The target is a bacterial glycosyl hydrolase family 32 N-terminal domain-containing protein.

Target sequence: MISWARYEGNPVVKVRPGGYDAEFCSDGKVFRDGDHWVMIYFGVGQGGAHIMAAFSRDLLHWTSHPEPLYKAGGHPRGLDKTYAHKVSLVYDPARDTLFMYYCAVGDQGRGICLLTDKPVPALHGGP

Starting nanobody binder, numbered sequentially: QVQLQESGGGSVQAGGSLRLSCVASGSTSNILSLDWYRQAPGKQRELVAGILSNGLTLYGDFVKGRFTISRDNAKNTVYLQMDSLKPEDTAVYYCAAFVEISPSRGEMYWGHGTQVTVSS

A model of the two together, with the target as the first chain:
Amino acid sequence: MISWARYEGNPVVKVRPGGYDAEFCSDGKVFRDGDHWVMIYFGVGQGGAHIMAAFSRDLLHWTSHPEPLYKAGGHPRGLDKTYAHKVSLVYDPARDTLFMYYCAVGDQGRGICLLTDKPVPALHGGP
Amino acid sequence: QVQLQESGGGSVQAGGSLRLSCVASGSTSNILSLDWYRQAPGKQRELVAGILSNGLTLYGDFVKGRFTISRDNAKNTVYLQMDSLKPEDTAVYYCAAFVEISPSRGEMYWGHGTQVTVSS
Repeated sequence: MISWARYEGNPVVKVRPGGYDAEFCSDGKVFRDGDHWVMIYFGVGQGGAHIMAAFSRDLLHWTSHPEPLYKAGGHPRGLDKTYAHKVSLVYDPARDTLFMYYCAVGDQGRGICLLTDKPVPALHGGP
Repeated sequence: QVQLQESGGGSVQAGGSLRLSCVASGSTSNILSLDWYRQAPGKQRELVAGILSNGLTLYGDFVKGRFTISRDNAKNTVYLQMDSLKPEDTAVYYCAAFVEISPSRGEMYWGHGTQVTVSS
């Protein structure tokens, strides 16, 4: 059986009035990168839901960047017009490429979209 | 204290290119990101691009693939390659460092700015 202890400093990432995460912060995913830990999370605030980043040296104290890593509305076909949130990030060593999947909400409904840090050829069907 | 020195600004015709540089010096170990912002007369300062300590990048809405941020870690230098410049890109461009000043607290430090002027 795992016994859990509650951290007294919760919540570890707080909303910031007037910003892109002013209404709430959600769905934090943490990974180590060099001398820091990075949390990718989504914030709700100005213009919808946005993908945000925060930093920590000790996994307890987090400093959020004031700007989104990716703002809602960035997709040219409007797929994420309202929300870009609920990120899953994976590194593909074969391509040396980060894949960032996210839930996109726009006028056409909801779907899963992908951003990568290097270009990846689109899948092209049949003759 | 971190100090930021911009260079590379100037005048260019529409459709042209410029490359801005920003060198960070002083207390650089707590830099979480190095960013570029811009401010045109009568407008609010707005994000152009940023590069986080882990190498992830962020871009302002108006960039639309025309600008590329990159970093030389050995020199604590960030670059902004600006292509397909338009007259509306005319502004003072500021380098900014987002610095962890204490646990859970960050602060922006600003350079003096470099003027970019794009003529028709």

Every structure and effect described here comes from computational prediction, not measurement.

## Round 1

What do the binder substitutions Ser29 to Tyr and Ser33 to Pro do to binding?

Prediction: They impair it. Position 29 loses its backbone hydrogen bond to target Arg57, and Pro33 trades a hydrogen bond to target His65 for contact with Phe55. The binder shifts and loses contacts with target Glu67. The starting design remains the template.

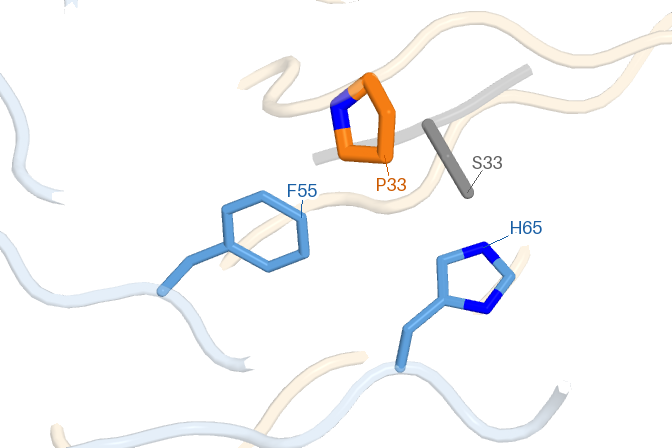
Ser33 to Pro near Phe55 and His65, with the old side chain gray, the new one orange and target residues blue. Here and below, any dashes link polar atoms that lie close in one sampled model; a bond that most other predictions lack is treated as absent in the text.

## Round 2

Ser33 to Phe with Gly106 to Ala: how does binding fare?

Prediction: Far worse, so neither is kept. Ser33 hydrogen-bonds to target His65 in the template, while Gly106 grazes target Thr63. Larger residues may crowd these spots, but the variant cannot be placed reliably.

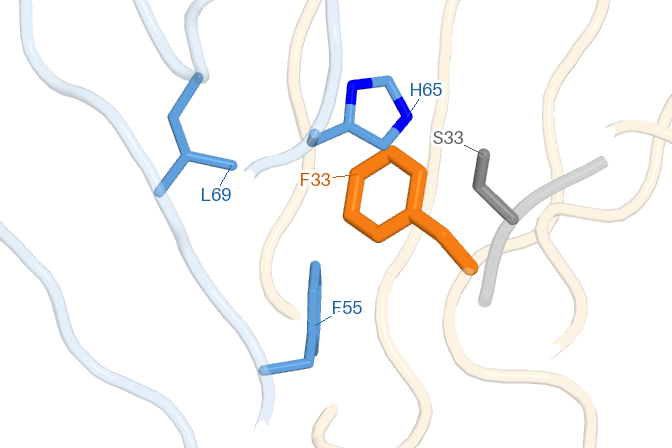
Ser33 to Phe near target Phe55, His65 and Leu69.

## Round 3

Do Leu52 to Val and Met108 to Tyr tend to improve or spoil binding?

Prediction: They tend to improve it, and both enter the template. Val52 keeps contact with target Phe55 but no longer reaches His65. Tyr108 rests against target Pro66, which methionine only brushes. Aromatic rings pair well with proline, a plausible but unisolated source of the gain.

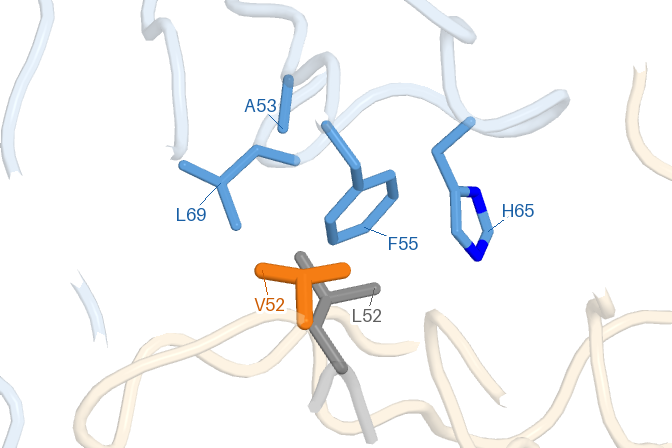
Leu52 to Val near target Ala53, Phe55, His65 and Leu69.

## Round 4

If the binder carries Ser29 to Pro, Leu32 to Pro and Gly106 to Asp, does binding get stronger?

Prediction: No, it weakens greatly, and the template stands. No dependable complex emerges. The prolines may distort the binder's CDR1 loop, where Ser29 bonds to target Arg57 and Leu32 lies against Phe55 and Thr63. Asp106 also puts a charge near target Thr63.

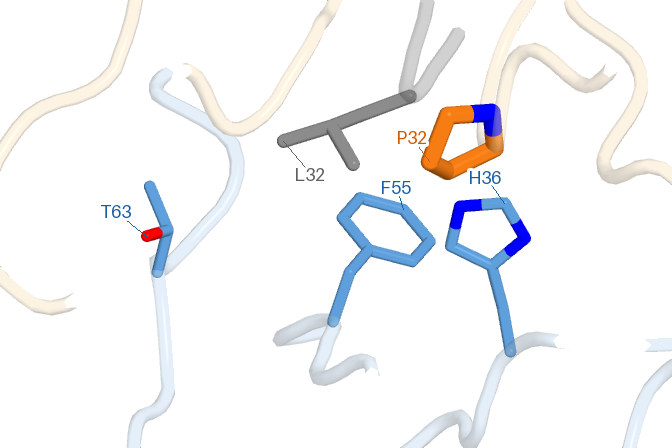
Leu32 to Pro near target His36, Phe55 and Thr63.

## Round 5

Is binding diminished with Leu58 to Gln, Phe98 to Trp and Tyr108 to Leu?

Prediction: Yes, greatly, and all are dropped. Gln58 retains target Leu69 but loses His65, and Leu108 scarcely reaches target Pro66. Trp98 covers the same target residues as phenylalanine, so the thinner packing at 58 and 108 seems the likelier cause.

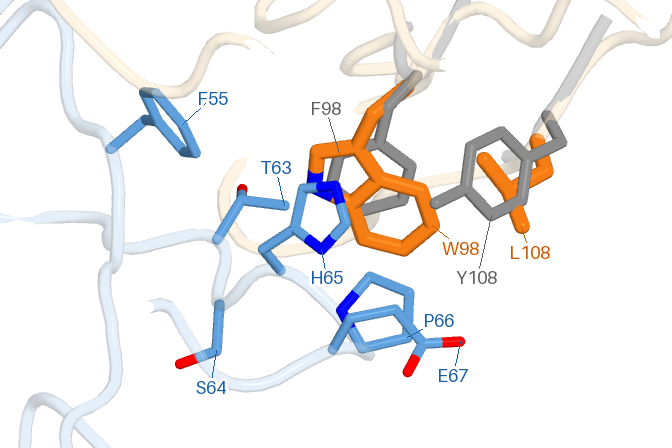
Phe98 to Trp and Tyr108 to Leu near target Phe55 and Thr63 through Glu67.

## Round 6

What effect do Asn30 to Val, Ile31 to Thr and Val52 to Asp have on binding?

Prediction: They impair it severely and are discarded. The variant's placement is uncertain. Binder positions 30 and 31 have little or no target contact in the template, whereas Val52 meets target Phe55. Burying aspartate's charge against that ring is probably costly.

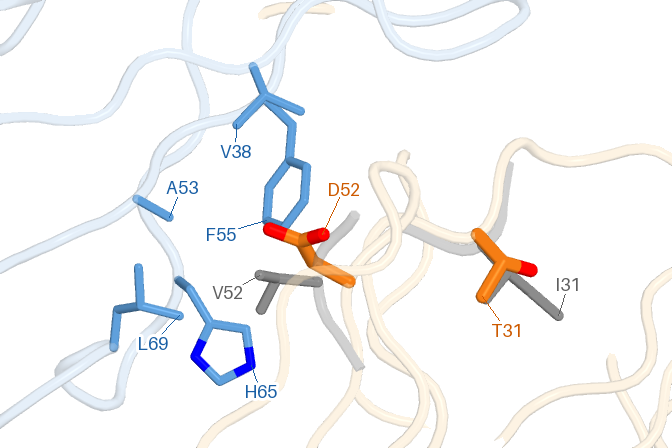
Val52 to Asp and Ile31 to Thr, overlaid on the earlier pose near target Val38, Phe55 and His65.

## Round 7

Asn30 to Gly with Ser33 to Ala: any effect on binding?

Prediction: Essentially none, so the template stays. Position 30 only skims target Arg57 before and after. Ala33 gives up the hydrogen bond to target His65 for faint contact with it and Phe55, suggesting that this bond is dispensable.

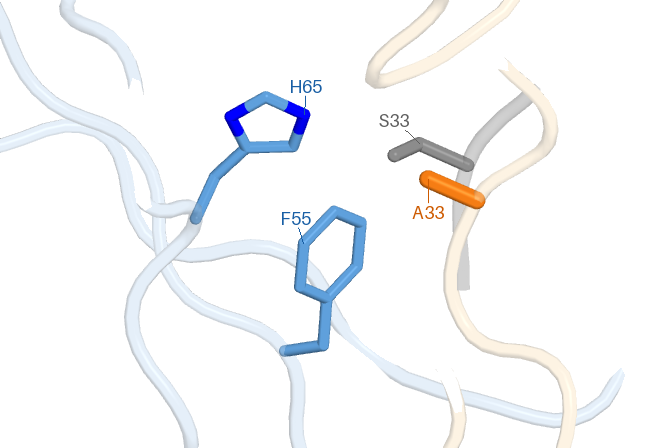
Ser33 to Ala near target Phe55 and His65.

## Round 8

Do Leu58 to Tyr, Phe98 to Tyr and Tyr108 to Arg help or harm binding?

Prediction: They harm it and are not adopted. Tyr58 gains a hydrogen bond to target His65, and Tyr98 one to the backbone of target Ser64. However, binder Asp35 loses its bond to His65, and Arg108 barely reaches target Pro66. The new bonds apparently cannot offset such losses.

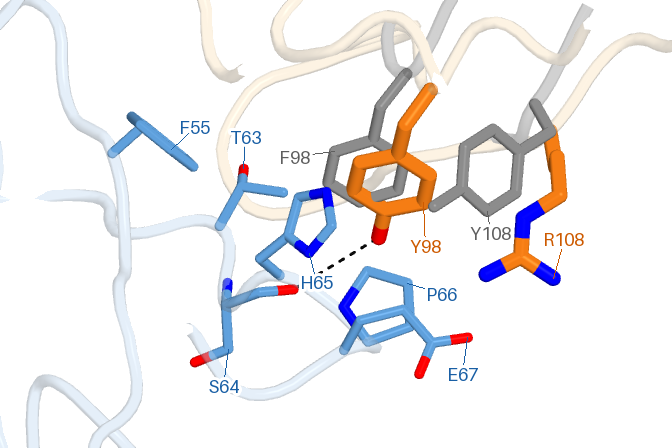
Phe98 to Tyr and Tyr108 to Arg near target Phe55 and Thr63 through Glu67.

## Round 9

With Asp35 to Phe and Ser53 to Gly, does the binder hold more tightly?

Prediction: No, it holds more weakly, and the template is unchanged. Phe35 lies against target His65 and Glu67 but cannot replace aspartate's hydrogen bond to His65. Gly53 forfeits a bond to target Asp33, and the salt bridge from binder Asp61 to target Lys71 disappears. Packing seems a poor exchange here.

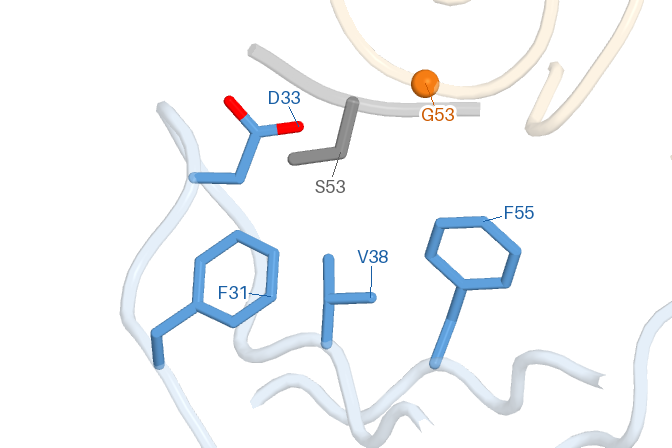
Ser53 to Gly near target Phe31, Asp33, Val38 and Phe55.

## Round 10

Is binding reduced by Ser104 to Ala and Tyr108 to Thr?

Prediction: Yes, so both are set aside. Ala104 touches target His61 but lacks the hydroxyl that bonds to the backbone of target Trp62. Thr108 is probably too short to cover target Pro66. Either loss could matter.

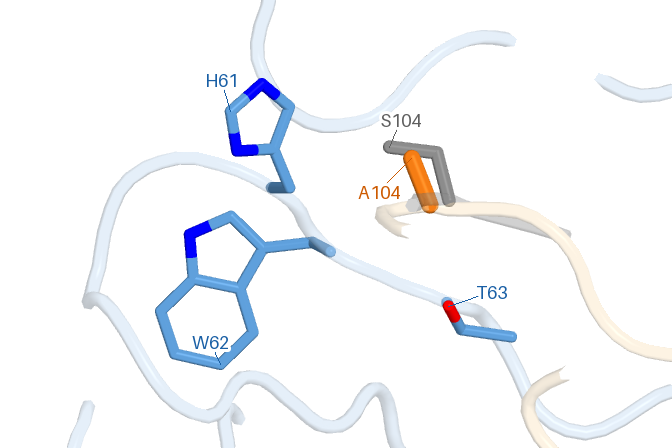
Ser104 to Ala near target His61, Trp62 and Thr63.

## Round 11

What do Val52 to Leu, Leu56 to Trp and Phe98 to Trp do to binding?

Prediction: They enhance it, and all join the template. Leu52 regains target His65. Trp56 keeps leucine's contacts with target Phe31, Leu89 and Leu98 and extends to Val38, Ile40 and Leu69, a hydrophobic patch suited to a broad ring. Trp98 leaves target Phe55 but hydrogen-bonds to the Ser64 backbone. The wider coverage by Trp56 is a likely contributor, though it is not tested alone.

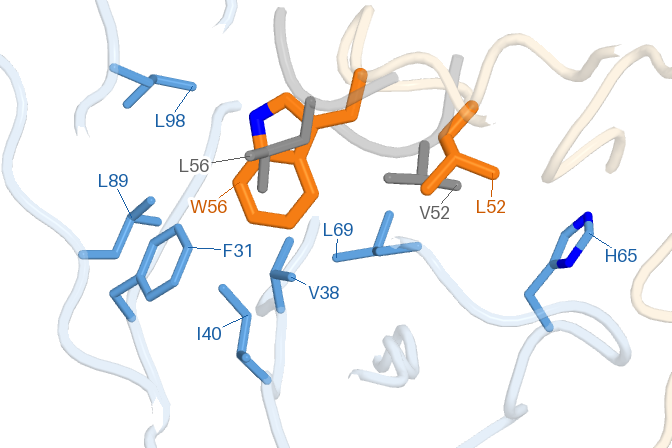
Leu56 to Trp and Val52 to Leu near target Phe31, Val38, Ile40, His65, Leu69, Leu89 and Leu98.

## Round 12

Asn30 to Gly, Ser33 to Ala and Ser104 to Gly: what happens to binding?

Prediction: It improves, and this becomes the template. Gly30 makes no lasting contact, and Ala33 nestles against target His65 instead of hydrogen-bonding to it. Gly104 loses the bond to target Trp62 but keeps its backbone bond to Thr63, while binder Trp98 adds contact with target Ser64. Smaller residues may allow a closer fit, though the contacts do not clearly explain the gain.

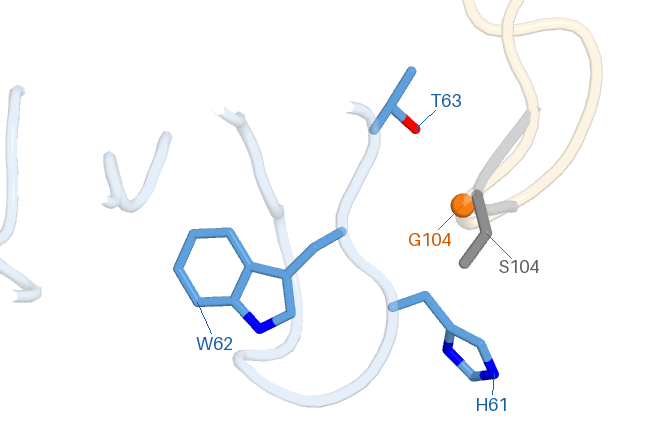
Ser104 to Gly near target His61, Trp62 and Thr63.

## Round 13

Do Asn54 to Met, Glu100 to Ile and Ser102 to Pro tend to strengthen or spoil binding?

Prediction: They spoil it badly, and none is retained. Met54 reaches target Val38 but loses asparagine's hydrogen bond to target Asp33. Ile100 touches target Arg57 and Thr63 without glutamate's bond to Thr63. Both sites appear to prefer polar partners. Pro102 makes no steady contact but may constrain the binder's CDR3 loop.

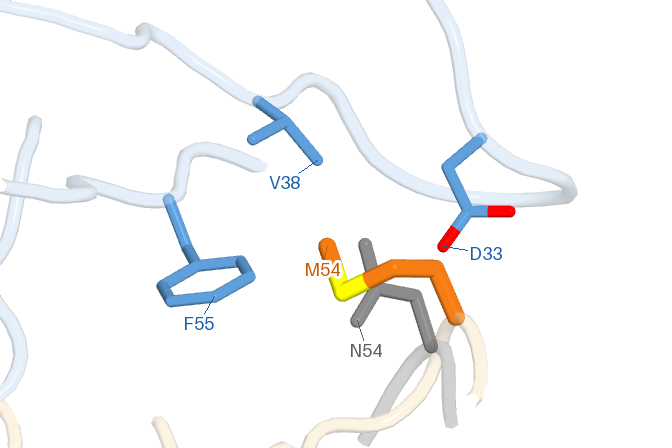
Asn54 to Met near target Asp33, Val38 and Phe55.

## Round 14

If the binder carries Trp98 to Leu, Glu100 to Tyr and Ser102 to Arg, is binding stronger?

Prediction: No, it is much weaker, and the template holds. Tryptophan spans target Thr63 through Pro66, whereas Leu98 meets only His65. Tyr100 leans on target Arg57 and loses the Thr63 bond, and Arg102 finds no stable partner. The shrunken coverage probably hurts.

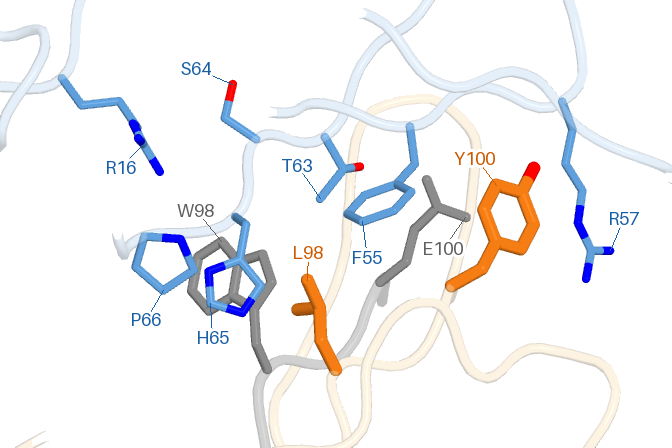
Trp98 to Leu and Glu100 to Tyr near target Phe55, Arg57 and Thr63 through Pro66.

## Round 15

Is binding diminished with Gly106 to Phe and Tyr108 to Phe?

Prediction: Yes, sharply, and both are rejected. No trustworthy pose is found. Phe108 preserves the ring that meets target Pro66 in the template, so suspicion falls on Phe106, which adds bulk near target Thr63.

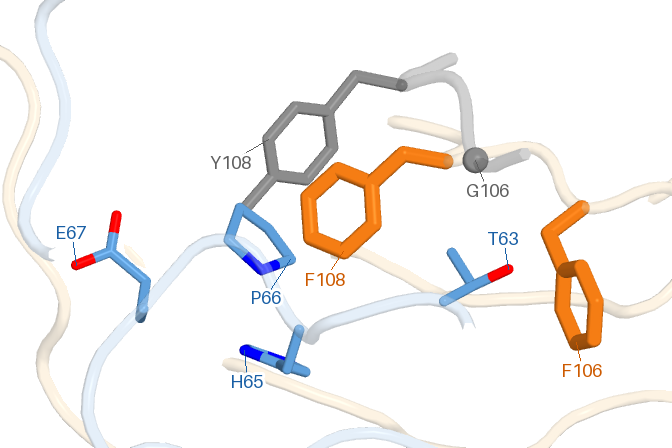
Tyr108 to Phe and Gly106 to Phe near target Thr63, His65, Pro66 and Glu67.

## Round 16

How do Leu52 to Asn and Gly104 to Leu affect binding?

Prediction: They impair it greatly and are not carried forward. The binder docks differently. Asn52 leaves target His65 and bonds to Arg57 and Thr63. Leu104 abandons target Thr63 for the patch around Phe31, Ile40, Leu89 and Leu98, where binder Trp56 sits in the template. These new contacts seem unable to compensate.

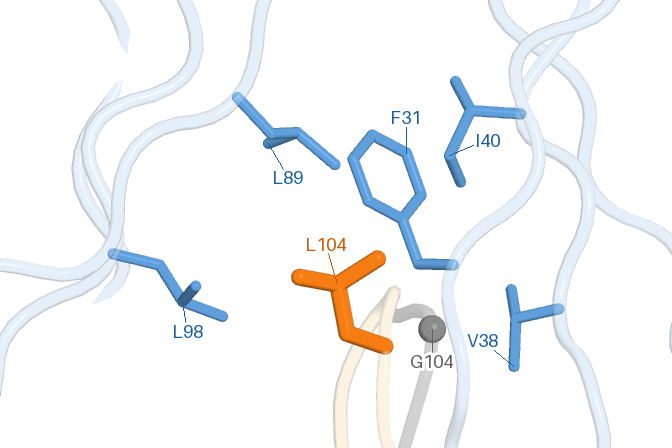
Gly104 to Leu near target Phe31, Val38, Ile40, Leu89 and Leu98, with the old binder overlaid on the new pose.

## Round 17

Ser102 to Gly with Gly104 to Ser: any change in binding?

Prediction: Little or none, so the template is kept. Position 102 still only grazes target Thr63. Ser104 recovers the bond to target Trp62, and binder Glu100 forms a salt bridge with target Arg57, but hydrogen bonds to Thr63 are lost. The exchange appears roughly even.

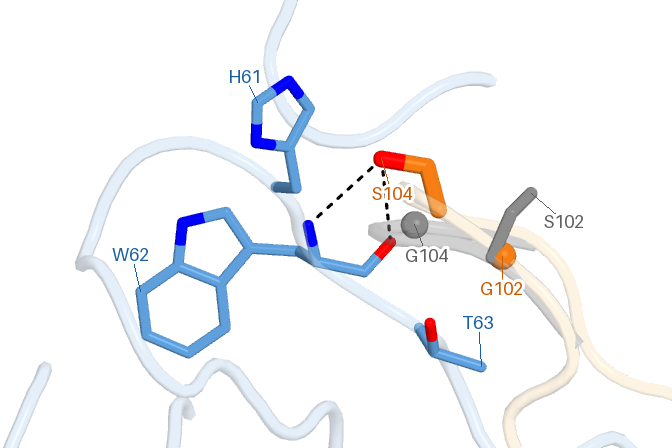
Gly104 to Ser and Ser102 to Gly near target His61, Trp62 and Thr63.

## The resulting design

The best design is the template from round 12, with a confidently modelled interface and far better predicted binding than the start. It carries Asn30 to Gly, Ser33 to Ala, Leu56 to Trp, Phe98 to Trp, Ser104 to Gly and Met108 to Tyr.

Final sequence: QVQLQESGGGSVQAGGSLRLSCVASGSTSGILALDWYRQAPGKQRELVAGILSNGWTLYGDFVKGRFTISRDNAKNTVYLQMDSLKPEDTAVYYCAAWVEISPGRGEYYWGHGTQVTVSS

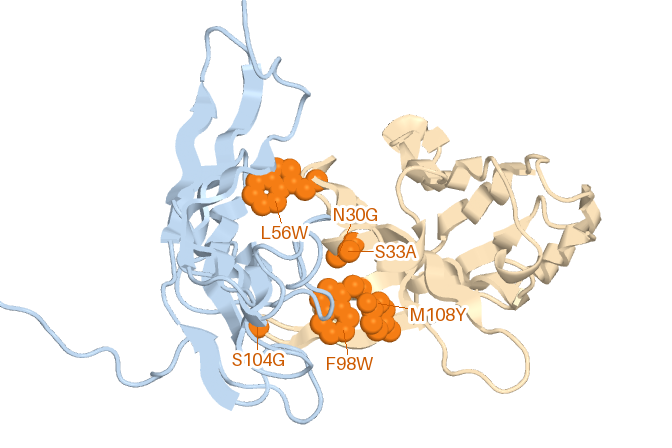
The whole final complex, with the target pale blue, the binder pale orange and side chains that differ from the start as orange spheres.

Because substitutions come in groups, preferences at single positions are inferences. The predictions favor large aromatic residues at three binder positions: Trp56 on the target's hydrophobic patch around Phe31, Val38 and Ile40, Trp98 along target Thr63 through Pro66, and Tyr108 against Pro66. Binder positions 32, 52 and 58 appear to suit leucine, with valine also tolerated at 52.

They also favor keeping polar links from binder to target: Asp35 to His65, Tyr37 to Glu67, Asn54 to Asp33, Asp61 to Lys71, and Glu100 to Thr63 or Arg57. Small residues fit best at binder positions 33 (alanine or serine) and 104 (glycine or serine).

The predictions argue against prolines in CDR1, polar or charged residues at 52, and swapping those polar links for hydrophobic contacts. They also favor leaving binder Gly106 alone, since every variant that replaces it lacks a reliable pose.